# A minibinder against the SSRP1/POB3 N-terminal PH domain

The binder covers a surface with charged strands on one side, a proline-lysine loop nearby, and a stretch of helix and loop that exposes a tryptophan among aliphatic side chains. This surface belongs to a flowering-plant protein containing the N-terminal PH domain of the FACT complex subunit SSRP1/POB3.

Target sequence: MLCLVAMEIRGRKNPGQLKIFSGGILWKKQGGGKAVEVDKADIVGVTWMKVPKTNQLGVQIKDGLYYKFIGFRDQDVTSLTNYFQNTCGLTPAEKQLSVSGRNWGEVDLSGQ

Starting binder, a helical protein of 89 residues: SEEELRDMEEYAREFLEDIVREYLVPVIRRYRRNRRLRARLFEELLEILAEAFREVYSEELIRRYPREFRRRFRRVFREIFEREVRRLQ

Co-folded model of the target and the binder:
């Protein structure tokens, strides 16, 4: 399975490709020059965040490293959730972007 | 660096355009005709959106340049907000 997703490095989006396999995940920067390979045994947690148009994946590593990937389609979320559950023994957490959970109908400035 | 701040500003613009289109059109429409209430809406939304942006962008960069972040984020949001107000007139 191959996903076209950016990895965030110090606040900058780096487009690339994420591949999953039985031993873990591999991300390669578009155009070369950087690759990140993570052994599944080193992953201690994963988190999905739904944002407008796309999804973000956070991958927590046992040594304290944390990787953020950006640009997943909803169908990618389903496939990768199955991978993490079935291959890595991890159930992804879900984090809601604060503005998506807000009731914007409750904003009422008329009585102020 | 200036390059880092420009990358943040570009990301903030994309983020804010998506958020306004997805969530904020109805509330902007509700108050668009009252200048005082529209100004209050802008300030309230700005605070909410700045906090939300920290959820999706590097807190390290924002902590390093807090005043530049606030100035650039405010400017970008004002451009988008005023454009939406004009569109809804």
């Amino acid at each position: 399975m191959l996903c076209l997703v950016a990895m965030e490095i110090r606040g900058r989006k780096n487009p690339g490709q994420l591949k999953i396999f039985s031993g873990g995940i591999l991300w390669k920067k578009q155009g070369g020059g950087k690759a990140v390979e993570v052994d599944k045994a080193d992953i201690v947690g994963v988190t999905w965040m739904k944002v407008p148009k796309t999804n973000q994946l956070g991958v927590q590593i046992k040594d304290g490293l944390y990787y953020k990937f950006i640009g997943f389609r909803d169908q990618d979320v389903t496939s990768l959730t199955n991978y993490f559950q079935n291959t890595c023994g991890l159930t992804p957490a879900e984090k809601q972007l604060s503005v998506s959970g807000r009731n914007w109908g409750e904003v009422d400035l008329s009585g102020q | 660096s200036e390059e880092e701040l420009r990358d943040m500003e570009e990301y903030a613009r994309e983020f804010l355009e998506d958020i306004v289109r997805e969530y904020l059109v109805p509330v902007i429409r509700r108050y668009r005709r009252n200048r005082r209430l529209r100004a209050r809406l802008f300030e309230e939304l700005l605070e909410i959106l700045a906090e939300a942006f920290r959820e999706v962008y590097s807190e390290e960069l924002i902590r390093r340049y807090p005043r530049e972040f606030r100035r650039r984020f405010r400017r970008v949001f004002r451009e988008i907000f005023e454009r939406e107000v004009r569109r809804l007139q």

The structures and binding effects, however plausible, are computed and have not been measured. Each design makes one replacement in the working design, the best binder so far, and is compared with it.

## The end of helix 2

With S58G, interaction with the target is predicted to be strongly disfavoured. Binder Ser58, in the loop after helix 2, only grazes target Glu8, Arg10 and Gly11, yet with glycine the binder cannot be placed reliably. Such light contacts hardly explain the loss; perhaps glycine makes the loop too flexible.

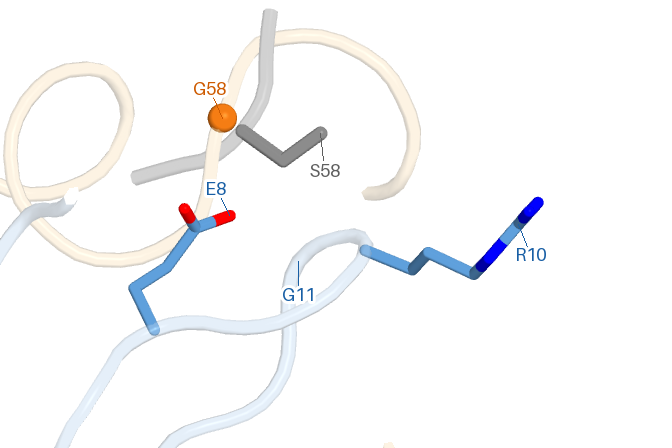
S58G beside target Glu8, Arg10 and Gly11, with the old side chain in gray, the new residue in orange and the target in blue. Only one of the repeated predictions is pictured each time, with dashes for its possible hydrogen bonds; the text follows the consensus of the predictions, so the two can differ.

In the model, the E55Y variant seems to bind less strongly than the working design. Binder Glu55, on helix 2, lies against target Leu97 and Ser98 and hydrogen bonds to the serine's backbone and side chain. Tyrosine yields no convincing complex, possibly because its ring cannot reproduce that geometry.

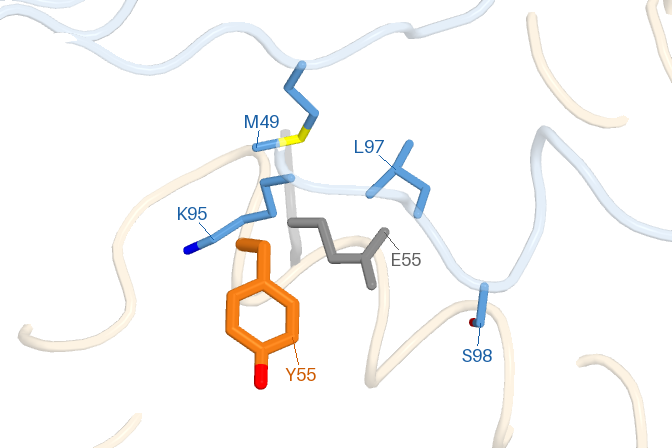
E55Y with target Met49, Lys95, Leu97 and Ser98.

The E55R change is also predicted to hurt binding, and again the binder's placement is uncertain. Arginine is longer and its side chain donates hydrogen bonds without accepting them, so it probably cannot stand in for glutamate at target Ser98.

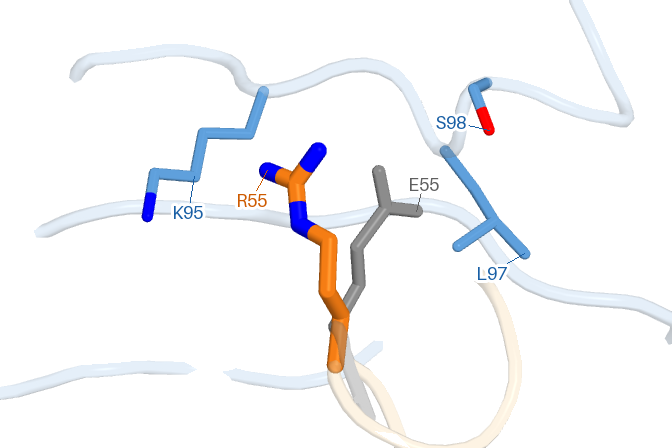
E55R with target Lys95, Leu97 and Ser98.

## Facing the target's N-terminal strands

Y11F leaves predicted binding about unchanged. On binder helix 1, either ring rests against target Lys13, suggesting that the hydroxyl adds little here. Elsewhere, binder Tyr31 loses its hydrogen bond to target Asp108. Tyr11 stays.

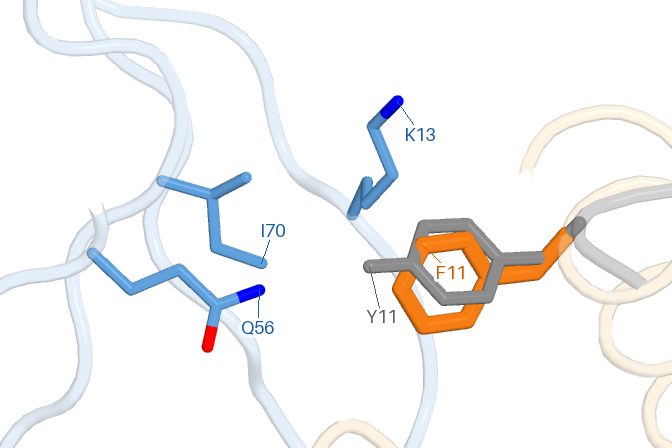
Y11F with target Lys13, Gln56 and Ile70.

With L61F, the interaction is expected to be essentially unaffected. Binder Leu61, on helix 3, has no persistent contact with the target. Phenylalanine reaches target Gly11, while binder Tyr31 again loses its bond to target Asp108. The replacement is not kept.

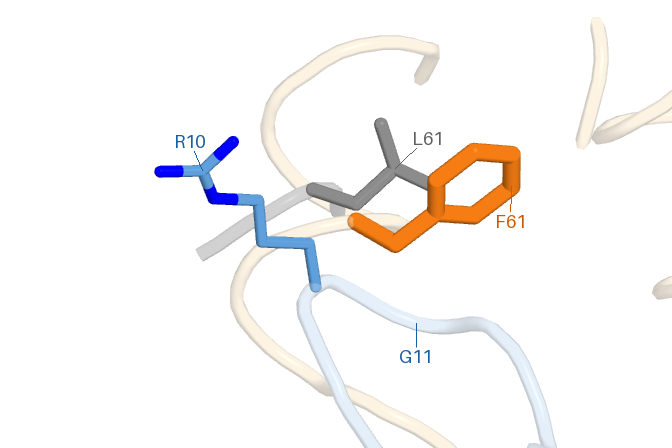
L61F with target Arg10 and Gly11.

## The middle of helix 2

The modelled L45E variant seems to bind less strongly than the working design. Binder Leu45 sits against target Trp104, and with glutamate no dependable bound arrangement emerges. The likely cost is putting a charge where a nonpolar side chain covers the indole ring.

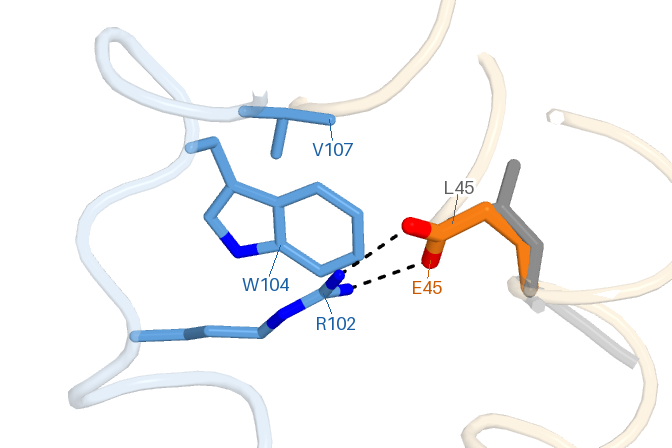
L45E with target Arg102, Trp104 and Val107.

The A52P change hurts computed binding. Binder Ala52 just brushes target Leu97, Ser98 and Val99, and proline leaves the complex poorly defined. Proline lacks the amide hydrogen that a helix needs, so it may distort helix 2. The starting sequence remains the working design.

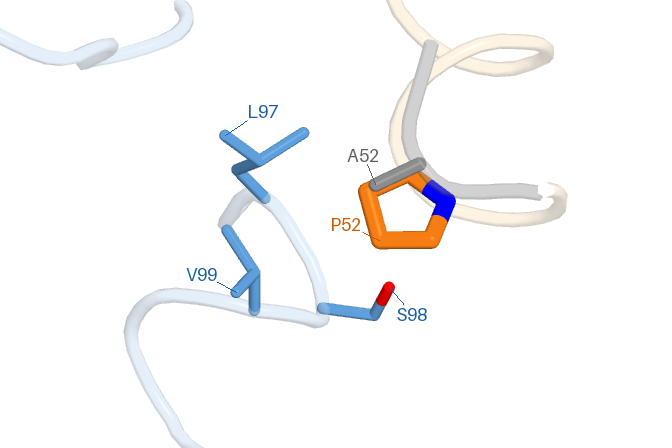
A52P with target Leu97, Ser98 and Val99.

## Helices 1 and 3 at the basic surface

D7W strengthens predicted binding and is carried forward. Binder Asp7, on helix 1, forms a salt bridge with target Arg12, whereas tryptophan lies against that arginine. Binder Glu3 also loses its bridge to Arg12, but binder Tyr11 gains a hydrogen bond to target Glu8, and binder Glu22 meets target Pro52. A broad ring against arginine may be worth more than ion pairs that compete with water.

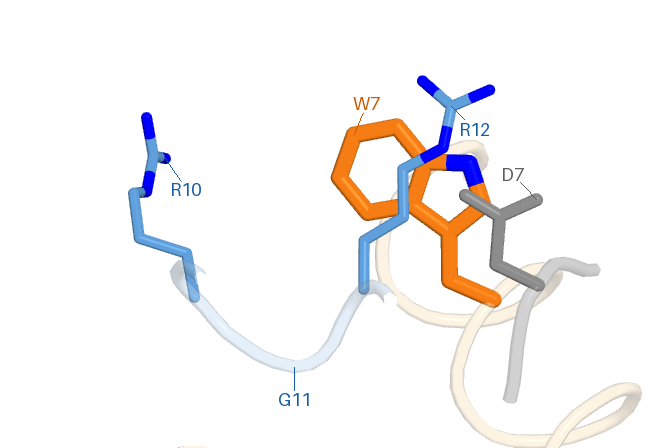
D7W with target Arg10, Gly11 and Arg12.

With L61V, the interaction is predicted to be much the same. Leucine and valine both only skim target Arg10 and Gly11. New hydrogen bonds, from binder Arg30 to the backbone of target Gly105 and from the backbone of binder Ser58 to target Glu8, bring no evident benefit, and Leu61 stays.

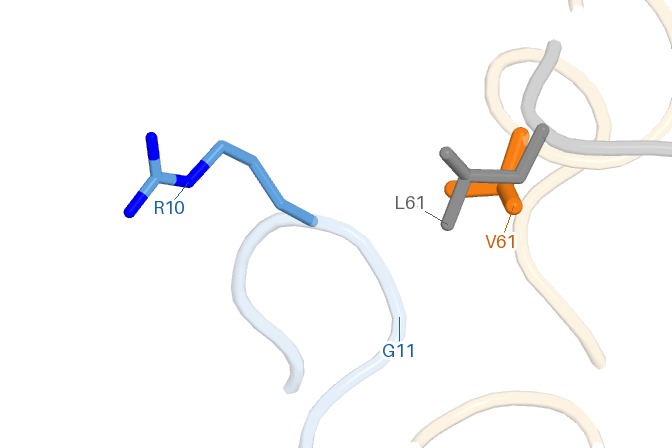
L61V with target Arg10 and Gly11.

The D18F variant seems, by prediction, to bind far less strongly than the working design. Binder Asp18, on helix 1, touches target Pro52 and Lys53 and forms a salt bridge with the lysine. Phenylalanine keeps only the proline contact, and binder Glu22 leaves Pro52, although the backbone of binder Ser58 gains a bond to target Glu8. This target loop appears to need an acidic partner.

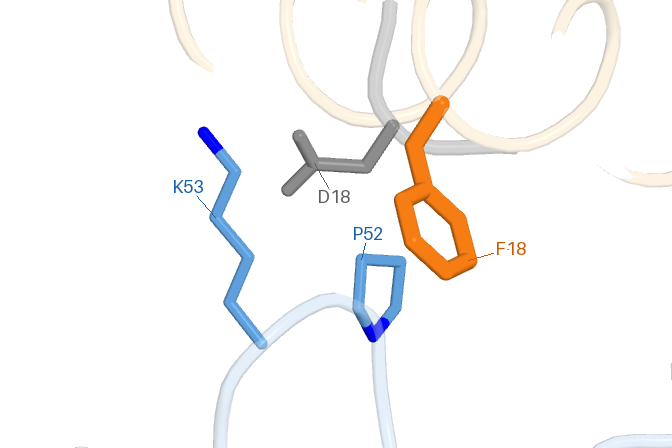
D18F with target Pro52 and Lys53.

The Y11W change helps predicted binding and joins D7W in the working design. Binder Tyr11 hydrogen bonds to target Glu8 and contacts Lys13 and Ile70. Tryptophan gives up the bond but spreads across target Glu8, Gly11, Lys13 and Ile70. Binder Val56 also reaches target Leu97, and the backbone of binder Tyr57 bonds to target Lys68. The larger ring probably fills this patch more completely than tyrosine or phenylalanine.

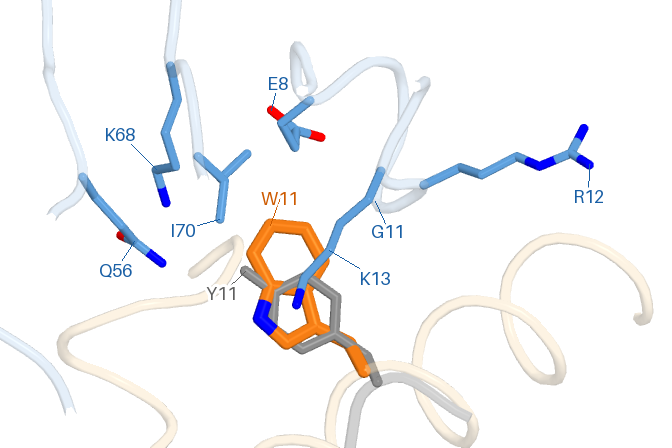
Y11W amid target residues including Glu8, Gly11, Lys13 and Ile70.

## Around target Trp104

I48V leaves modelled binding about unchanged and is set aside. Binder Ile48, on helix 2, contacts target Arg102 and Trp104. The shorter valine keeps only the tryptophan, which may be the more important partner. Binder Glu55 also stops pressing against target Ser98 but retains its hydrogen bonds.

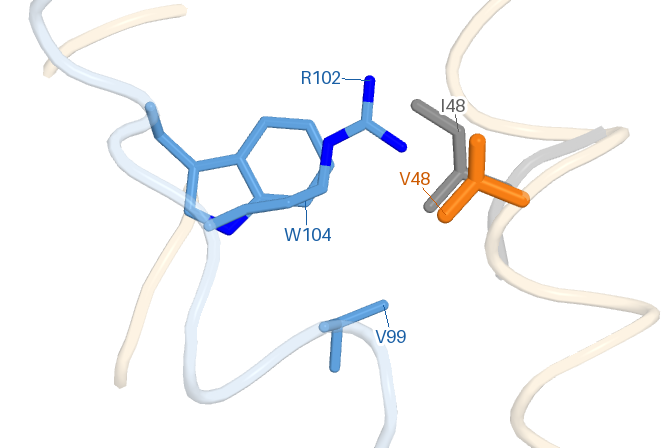
I48V with target Val99, Arg102 and Trp104.

With Y23Q, the interaction is expected to be largely unaffected. Binder Tyr23, on helix 1, rests on target Ser100 and Trp104; glutamine loses the serine but touches and hydrogen bonds to the tryptophan. Binder Phe15 shifts from target Leu97 to Pro52, binder Val56 gains target Val51, and binder Val27 loses target Val107. These exchanges may cancel, and Tyr23 stays.

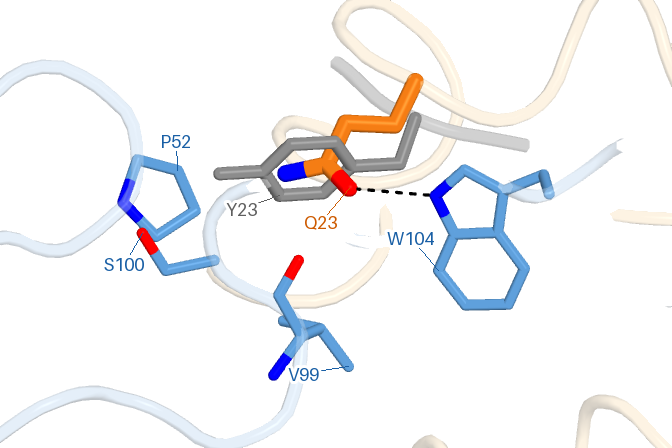
Y23Q with target Pro52, Val99, Ser100 and Trp104.

## Beside target Arg12

In the model, the W7Y variant seems to bind about as strongly as the working design. Tyrosine also lies against target Arg12 and adds a hydrogen bond to it, so either ring apparently serves. The binder keeps Trp7.

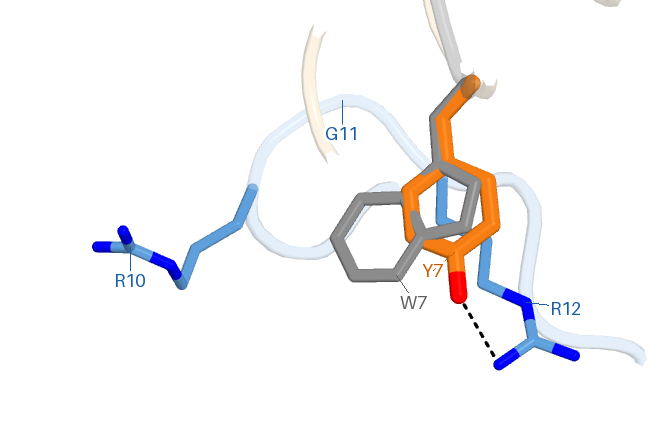
W7Y with target Arg10, Gly11 and Arg12.

The W7D change, a return to the starting residue, is predicted to hurt binding. Binder Asp7 and Glu3 regain their salt bridges to target Arg12, but binder Phe15 and Val56 leave target Leu97, and binder Tyr57 loses its backbone bond to target Lys68. This supports a preference for a ring at position 7, and Trp7 remains.

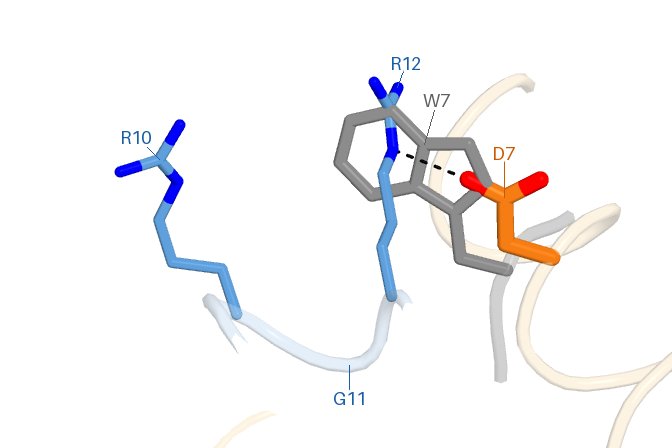
W7D with target Arg10, Gly11 and Arg12.

## Along the target's C-terminal stretch

Y31L leaves predicted binding about unchanged and is not adopted. Binder Tyr31, late in helix 1, hydrogen bonds to the backbone of target Val107 and Leu109 and leans on Asp108 and Leu109. Leucine scarcely reaches Leu109. Binder Val27 and Arg30 also lose their respective packing and hydrogen bond with target Val107, and binder Arg40 leaves target Gln112. The contacts would suggest a penalty, so this edge may contribute little.

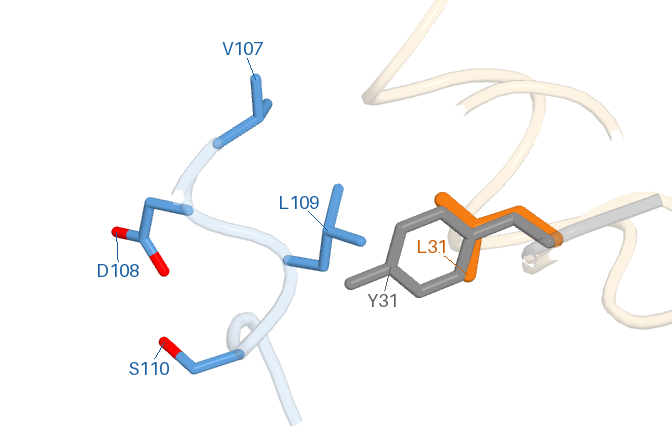
Y31L with target Val107, Asp108, Leu109 and Ser110.

With E55Q, the interaction is predicted to be favoured, and the replacement is kept. Glutamine preserves the contact with target Leu97 and the hydrogen bonds to Ser98, though it no longer packs against the serine. Binder Phe15 and Glu22 lose target Leu97 and Pro52, respectively. The contacts do not explain the gain. A neutral amide may be cheaper to withdraw from water while retaining the shape that tyrosine and arginine lack.

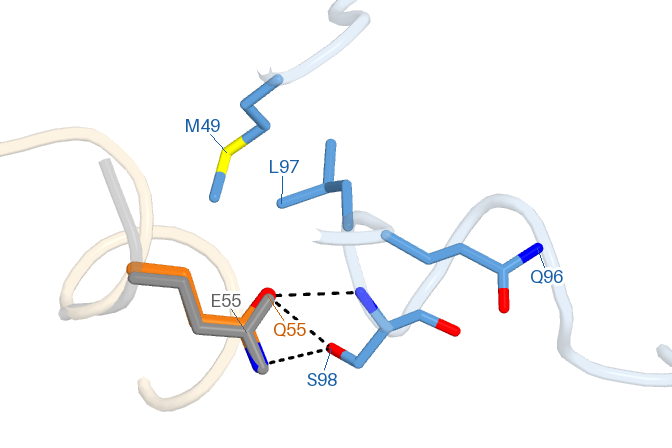
E55Q with target Met49, Gln96, Leu97 and Ser98.

## The whole interface

The best design is D7W+Y11W+E55Q, which is predicted to bind far better than the starting binder.

Final sequence: SEEELRWMEEWAREFLEDIVREYLVPVIRRYRRNRRLRARLFEELLEILAEAFRQVYSEELIRRYPREFRRRFRRVFREIFEREVRRLQ

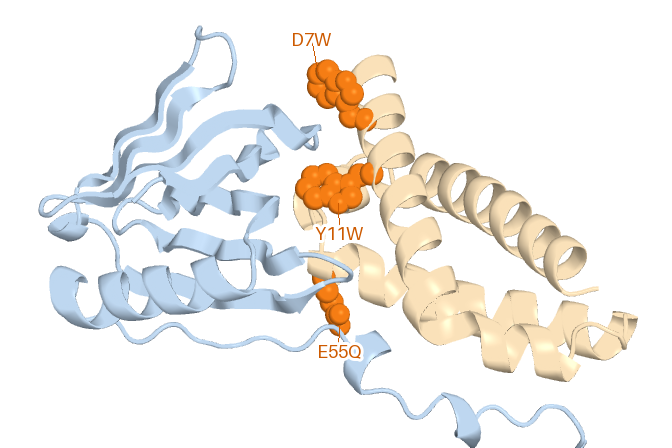
The final complex, with the target in pale blue, the binder in pale orange and the side chains of D7W+Y11W+E55Q as orange spheres.

On binder helix 1, the predictions favour tryptophan or tyrosine at position 7 against target Arg12, tryptophan at 11 across the target patch from Glu8 and Lys13 to Ile70, and aspartate at 18 paired with target Lys53. On helix 2, they favour a nonpolar side chain at 45 against target Trp104 and glutamine at 55 bonding to target Ser98. Binder positions 23, 31, 48 and 61 tolerate the replacements tried, without predicted gain.

The predictions argue against a charge like glutamate's at 45, proline at 52, tyrosine or arginine at 55 and, most strongly, glycine at 58 or phenylalanine at 18. They favour judging each salt bridge in its setting: trading aspartate for a ring helps modelled binding beside target Arg12 and costs heavily beside target Lys53.